Design review of a nanobody against a Micrococcales regulatory protein

Target, the regulatory protein or possibly one domain of it: MRQIPVDQAALGGLVAVGVRPKMIRPDGGQGEPHQKGNADGLPVWSVEVLRRGDAEEASELLNVSVASSTRPEADGPVTFSGLAGIPWNFNGKSGVAFVAAGVSPASGSGRQGSKPGAEG

Starting nanobody (VHH): EVQLVESGGGLVQPGGSLRLSCVGSGRMDSILLSGWYRQAPGQEPEFLARIFGKYRITYADSVKGRFTISRDLAKSTVYLQMDYLKPEDTAVYYCNALPRGEVKPAWGQGTQVTVSS

Computed backbone of the complex, before any changes:
Amino acid sequence: MRQIPVDQAALGGLVAVGVRPKMIRPDGGQGEPHQKGNADGLPVWSVEVLRRGDAEEASELLNVSVASSTRPEADGPVTFSGLAGIPWNFNGKSGVAFVAAGVSPASGSGRQGSKPGAEG
Amino acid sequence: EVQLVESGGGLVQPGGSLRLSCVGSGRMDSILLSGWYRQAPGQEPEFLARIFGKYRITYADSVKGRFTISRDLAKSTVYLQMDYLKPEDTAVYYCNALPRGEVKPAWGQGTQVTVSS
């Protein structure tokens, strides 16, 4: 599948709203779900981001797949490294899957509230 | 600045039900997205459910069919109805929300749910 580089600046800023393991079911969907790994065996995470809309476009949620040995720390404004889209078609539906090599804070804003996983 | 407070947790027997509430304070005139997560000790946080915009609802497979997310915009409240609870549902439950005009989601402090006989 050909990856299409994305001009992230043209998306108008991205706000991470959640991170979860990207889960798959082996054996055509009959096996136990487990976290997807990439070709190097790194766990793959789904970073859910908001692309804010304006008066002319509605806001959208996007999922960006990122392989990382640990859960990415993504809450609030973020920038992805190597953001790309992968067009797909399935059963009369179409869309774009997003992938990136990494994720980091966009503005240096710190987190303000509690987060899941703050327990020691 | 927006603060969220979860409530409705507690001890319940397997097969029972609980309804969690997430009430916002501060500027909650509109909420673009709302969600629920949970975390058991020693585990990564688990996404459960999300409302985005007017009608876009997404559930994690682990809770689809048992949990229902809803909200009351006039009360700035998001709910999680949890039915047929199992011991593996034991966790601290957190809500988040992104009100219009905020730069990042707000997160609540959590409410404990314990499912045990």

The site comprised target strand residues V15, V17, W45, E48, L50 and L61, with loops carrying R52, A58, S59, R71, D75 to P77, G110 and G113 to G117. Numbering is sequential along each chain, not by an antibody scheme. Nothing was measured: all structures and binding effects were computed. Each mutant was compared with the parent sequence, the best design up to that point. The starting nanobody had no reliable pose on the target.

1. L33F/R50K/E102T likely disfavored complex formation. The replacements put an aromatic ring in CDR1, shortened a basic side chain in CDR2 and removed an acid from CDR3. Neither mutant nor parent was reliably placed, so contacts offered no explanation.

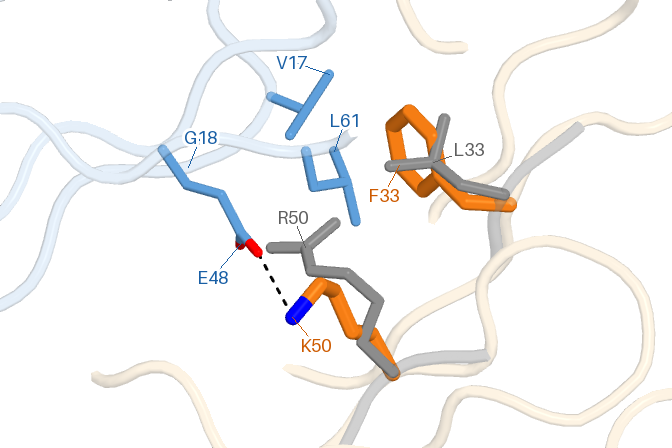
R50K and L33F near target V17, E48 and L61, with old side chains gray, new ones orange and target residues blue. Throughout, dashed lines are the polar contacts of just the one model drawn; the discussion ignores those that don't recur across predictions.

2. Under F52L/G53E/R100E, predicted binding was better, and this became the parent sequence. A credible pose emerged. In CDR2, L52 packed against target L61, while E53 hydrogen-bonded to target S59, including its backbone. E100 in CDR3 had no lasting contact. The leucine and glutamate plausibly suited a hydrophobic patch with a polar rim, though no replacement was tested alone.

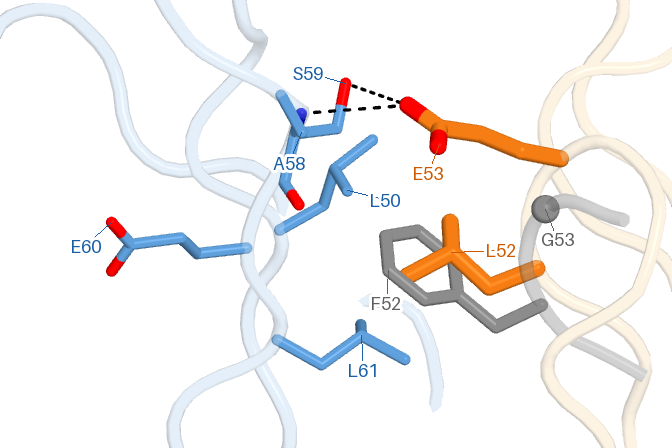
F52L and G53E near target L50, S59 and L61.

3. In the R56N/P105Y mutant, the modelled interaction was greatly weakened. R56 in CDR2 had hydrogen-bonded to the backbone of target S59, and P105 in CDR3 had rested on target V17. The pose became uncertain, perhaps because asparagine lacked reach or tyrosine was too bulky.

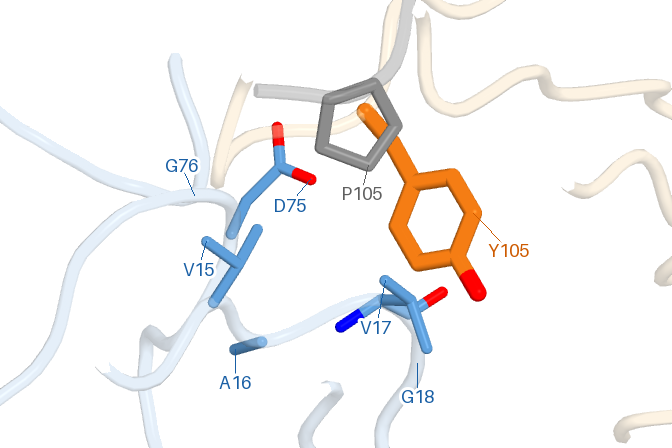
P105Y laid onto the parent's pose, near target V15, V17 and D75.

4. After L32F/L98I, the binder was predicted to hold the target more loosely than the parent did. L32 in CDR1 had packed against target L50, while L98 in CDR3 had grazed target V15, L50 and R52. Both positions stayed hydrophobic, yet no dependable pose remained, suggesting that shape also mattered.

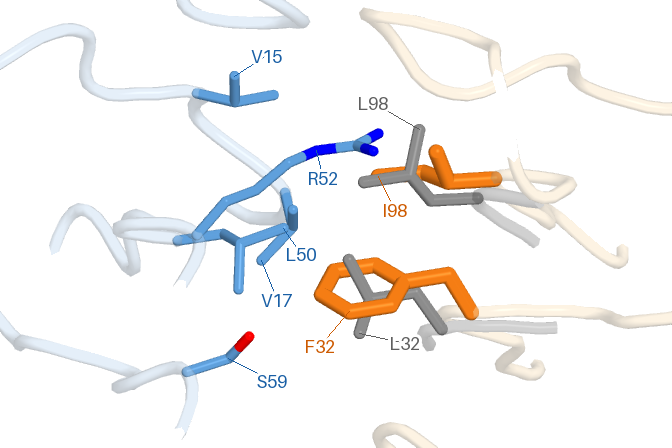
L32F and L98I near target V15, V17, L50 and R52.

5. L52V/L98V/P105K was strongly unfavorable for predicted binding, and left the binder without a clear placement. The valines shortened side chains that had reached target L61 and the area around target V15. Lysine put a charge where proline had met target V17. Any of these could have spoiled the hydrophobic packing.

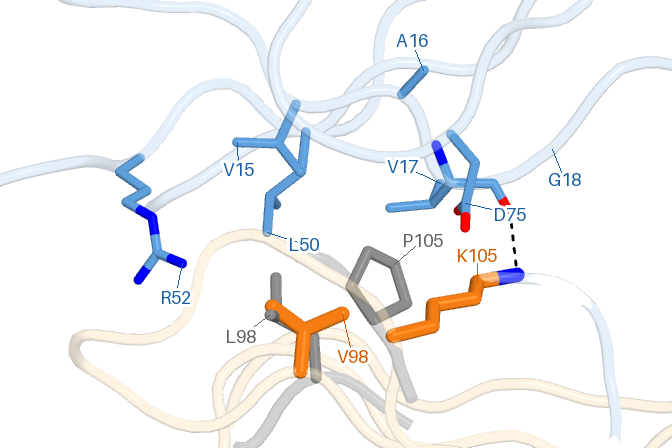
P105K and L98V near target V15, V17, L50 and D75.

6. In the L33R/V103I mutant, computed recognition of the target was much poorer, with no trustworthy pose. L33 had lain against target V17 and L61, an unpromising setting for a charged arginine. V103 in CDR3 had only brushed target V15, R52, G76 and P77, and the effect of enlarging it could not be separated.

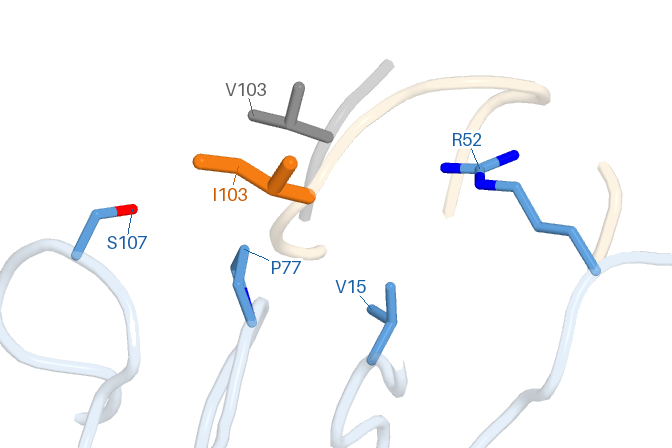
V103I laid onto the parent's pose, near target V15, R52 and P77.

7. L32V/L52S/E53S likely disfavored complex formation by a wide margin. All three side chains became shorter, at positions that had engaged target L50, L61 and S59, respectively. The pose was no longer reliable, possibly because packing and hydrogen bonding suffered together.

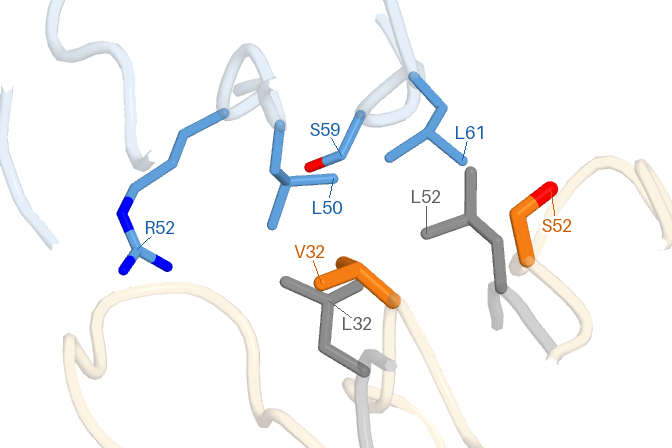
L32V and L52S near target L50, S59 and L61.

8. Under L33M/R50K, predicted binding was worse and the placement uncertain. Binder R50 had formed a salt bridge with target E48 and packed on target L61, despite the nearby like charge of target R20. Lysine kept the charge but perhaps not the geometry, while methionine brought a more flexible chain to the contact with target V17 and L61.

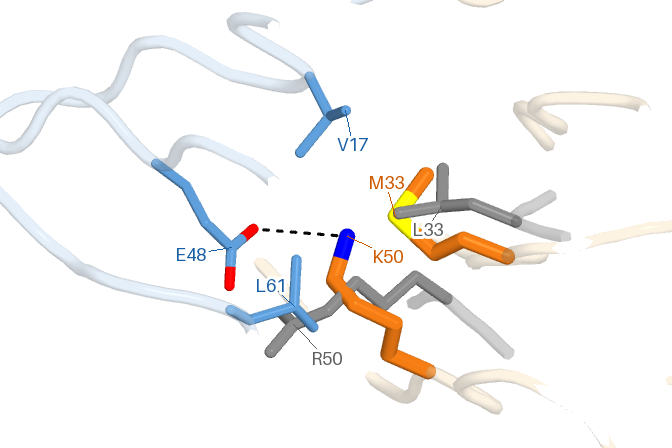
R50K and L33M near target V17, E48 and L61.

9. In the L52F/R56G/G101W mutant, the computed interaction was weakened. Phenylalanine returned where leucine had met target L61, and glycine removed the arginine that had bonded to target S59. Tryptophan added bulk at a CDR3 position that had just reached target R52. Without a firm pose, the cause stayed open.

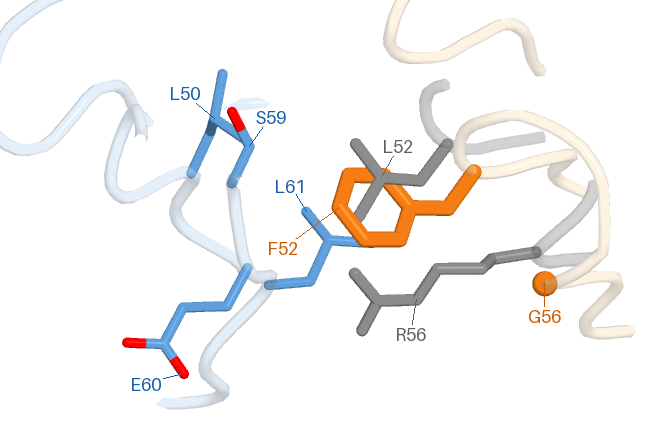
L52F and R56G near target L50, S59 and L61.

10. After V103T/P105S, the binder was expected to hold on far more loosely, and its pose was unresolved. Both replacements brought hydroxyls to nonpolar CDR3 positions that had faced target V15 and V17. Serine also lacked proline's backbone constraint, which may have helped shape the loop.

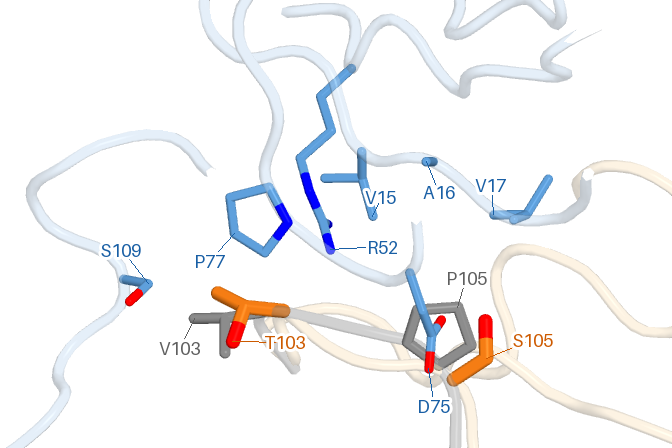
V103T and P105S near target V15, V17, D75 and P77.

11. L33Y/G101S was favorable for predicted binding and was carried forward. Y33 kept the leucine's packing on target V17 and L61 and added a hydrogen bond to target E48, so tyrosine seemed to suit this border between hydrophobic and acidic residues. S101 made no steady contact. Target R52 gained packing from binder L32 and a hydrogen bond through the E100 backbone, and binder R50 no longer lay close to target R20.

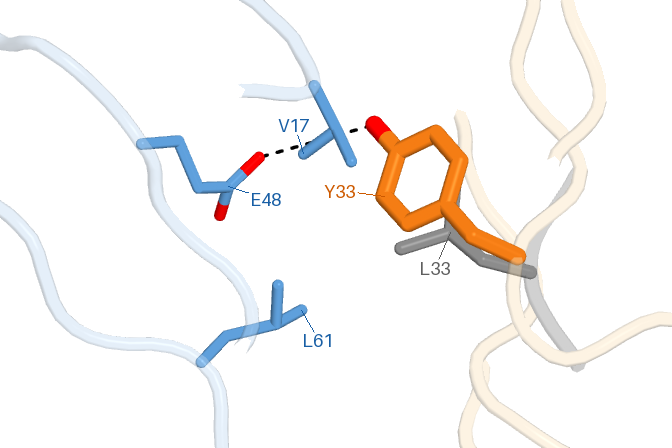
L33Y near target V17, E48 and L61.

12. In the M28N/L98I/V103L mutant, modelled recognition was better, making it the new parent sequence. L103 packed against target V15 and R52, which valine had only skimmed, so its extra reach may have helped. I98 touched target V15 more lightly than leucine had, and position 28 in CDR1 stayed out of contact. Binder L52 gained target L50, and P105 gained target V15. The improvement came although Y33 lost its contacts with target E48 and L61.

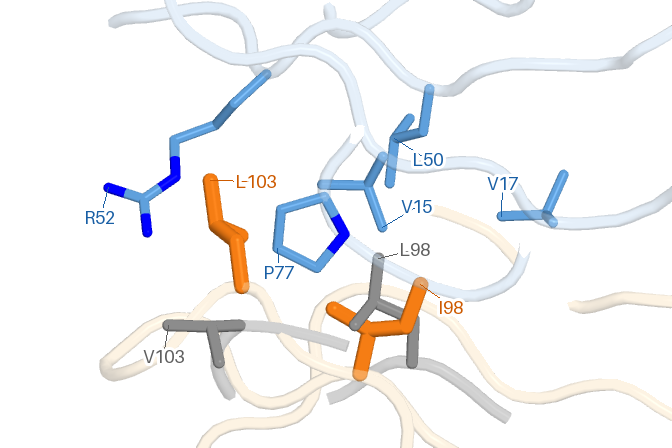
V103L and L98I near target V15, V17, L50 and R52.

13. L52F/L103V likely disfavored complex formation strongly, although a pose persisted. Both replacements restored starting residues. F52 kept the leucine's contacts with target L50, S59 and L61 and added target E60, but neighboring binder E53 lost packing and a hydrogen bond at target S59. V103 merely grazed target V15, R52 and P77. The ring may have disturbed CDR2 while the shorter valine loosened CDR3.

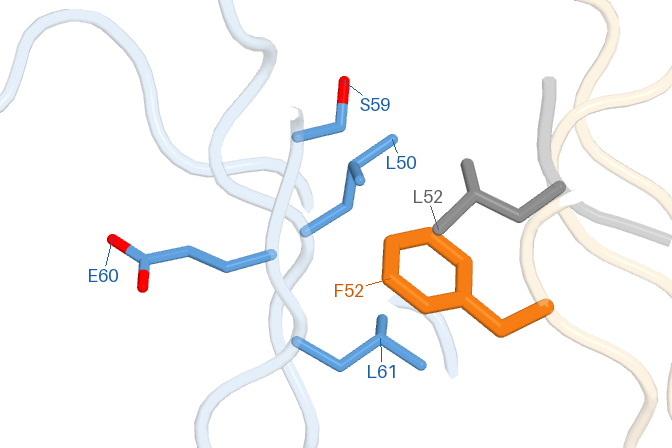
L52F near target L50, S59, E60 and L61.

14. Under E100D/E102S, predicted binding was better, and both replacements were kept. D100 retained the backbone hydrogen bond to target R52 and added a salt bridge to it, suggesting that the shorter acid placed its charge better. S102 gave up a faint contact with target Q112, and binder P105 exchanged target V15 for D75.

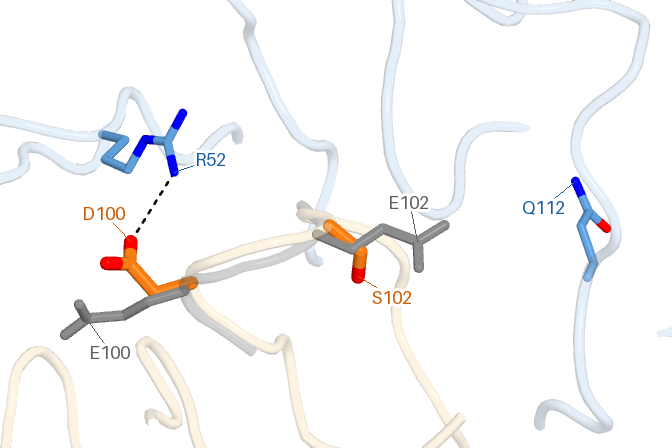
E100D and E102S near target R52 and Q112.

15. In the L32K/Y33W/L103T mutant, the predicted interaction was severely weakened and no reliable pose remained. L32 had packed on target L50 and R52, so lysine risked charge repulsion. Tryptophan enlarged the ring facing target V17 and L50, and threonine offered less reach and hydrophobic surface toward target V15 and R52.

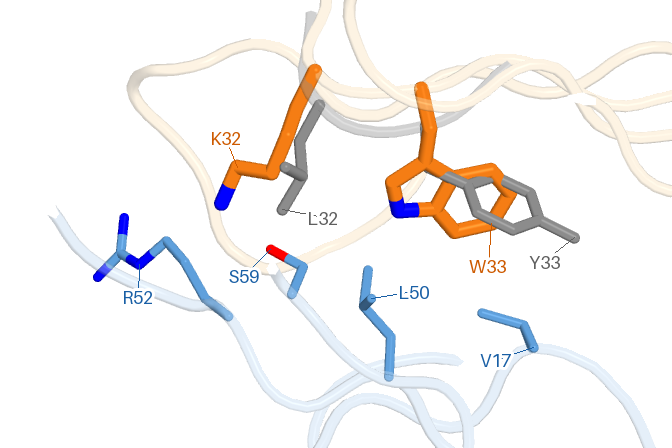
Y33W and L32K laid onto the parent's pose, near target V17, L50 and R52.

16. After Y33F/R56P/L103T, the modelled hold on the target was far looser, with the placement in doubt. Phenylalanine kept the ring that had met target V17 and L50 but lacked its hydroxyl. Proline could not donate a hydrogen bond to the backbone of target S59, and threonine again shortened position 103. Their separate effects were unknown.

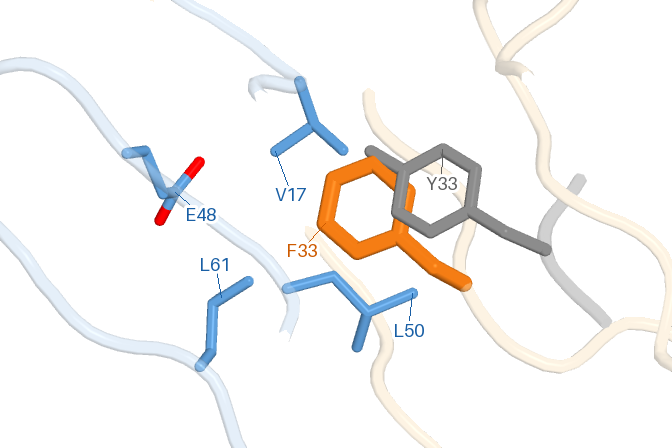
Y33F near target V17, E48, L50 and L61.

17. T58S/K104R was about neutral for predicted binding, so the parent sequence stayed. Position 58 in CDR2 made no stable contact with either side chain, and position 104 in CDR3 only brushed target G110 with either. Framework Q39 and P45 lost packing on target P116 at no evident cost.

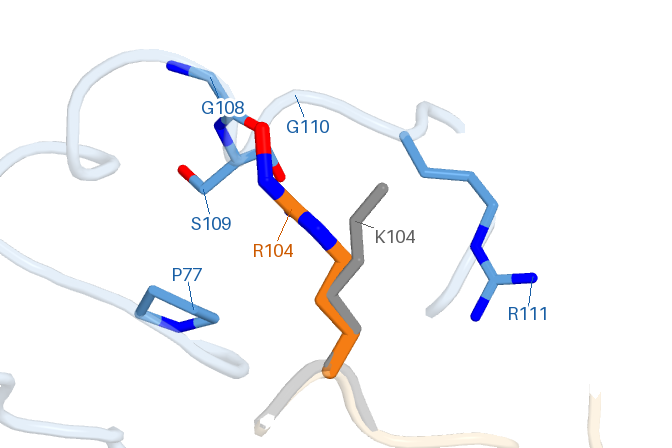
K104R near target P77, S109, G110 and R111.

The best design was mutant 14, carrying M28N/L33Y/F52L/G53E/L98I/R100D/G101S/E102S/V103L. It was predicted to bind far better than the start, with moderate confidence in the modelled interface.

Final nanobody: EVQLVESGGGLVQPGGSLRLSCVGSGRNDSILYSGWYRQAPGQEPEFLARILEKYRITYADSVKGRFTISRDLAKSTVYLQMDYLKPEDTAVYYCNAIPDSSLKPAWGQGTQVTVSS

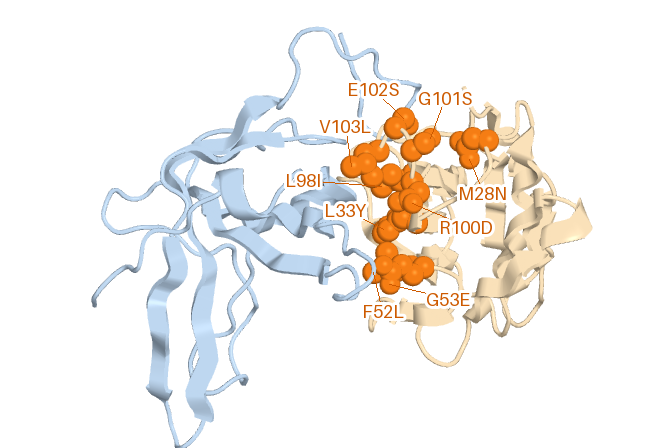
The final complex, with the target pale blue, the binder pale orange and side chains that differ from the start as orange spheres.

The predictions favored close-fitting nonpolar side chains over target V15, V17, L50 and L61, supplied by binder L32, Y33, L52 and L103. Around that patch they favored matched polar partners: binder R50 for target E48, D100 for target R52, and E53 and R56 for target S59. Binder P105 finished against target D75 and G76.

The unchanged framework carried the rest of the modelled interface. Binder Y37 hydrogen-bonded to the backbone of target V17, E44 paired with target R71, and W107 bonded to target D75. Binder Q39, P45, Y94 and W107 gathered around target P116.

The predictions argued against added charge at binder positions 32 and 33, phenylalanine or small residues at 52, and valine or threonine in place of L103. Every mutant that replaced L32, R50, R56 or P105 also fared worse, whereas conservative replacements at 58 and 104 were tolerated. Because replacements always came in groups, these preferences applied most firmly to the combinations tried.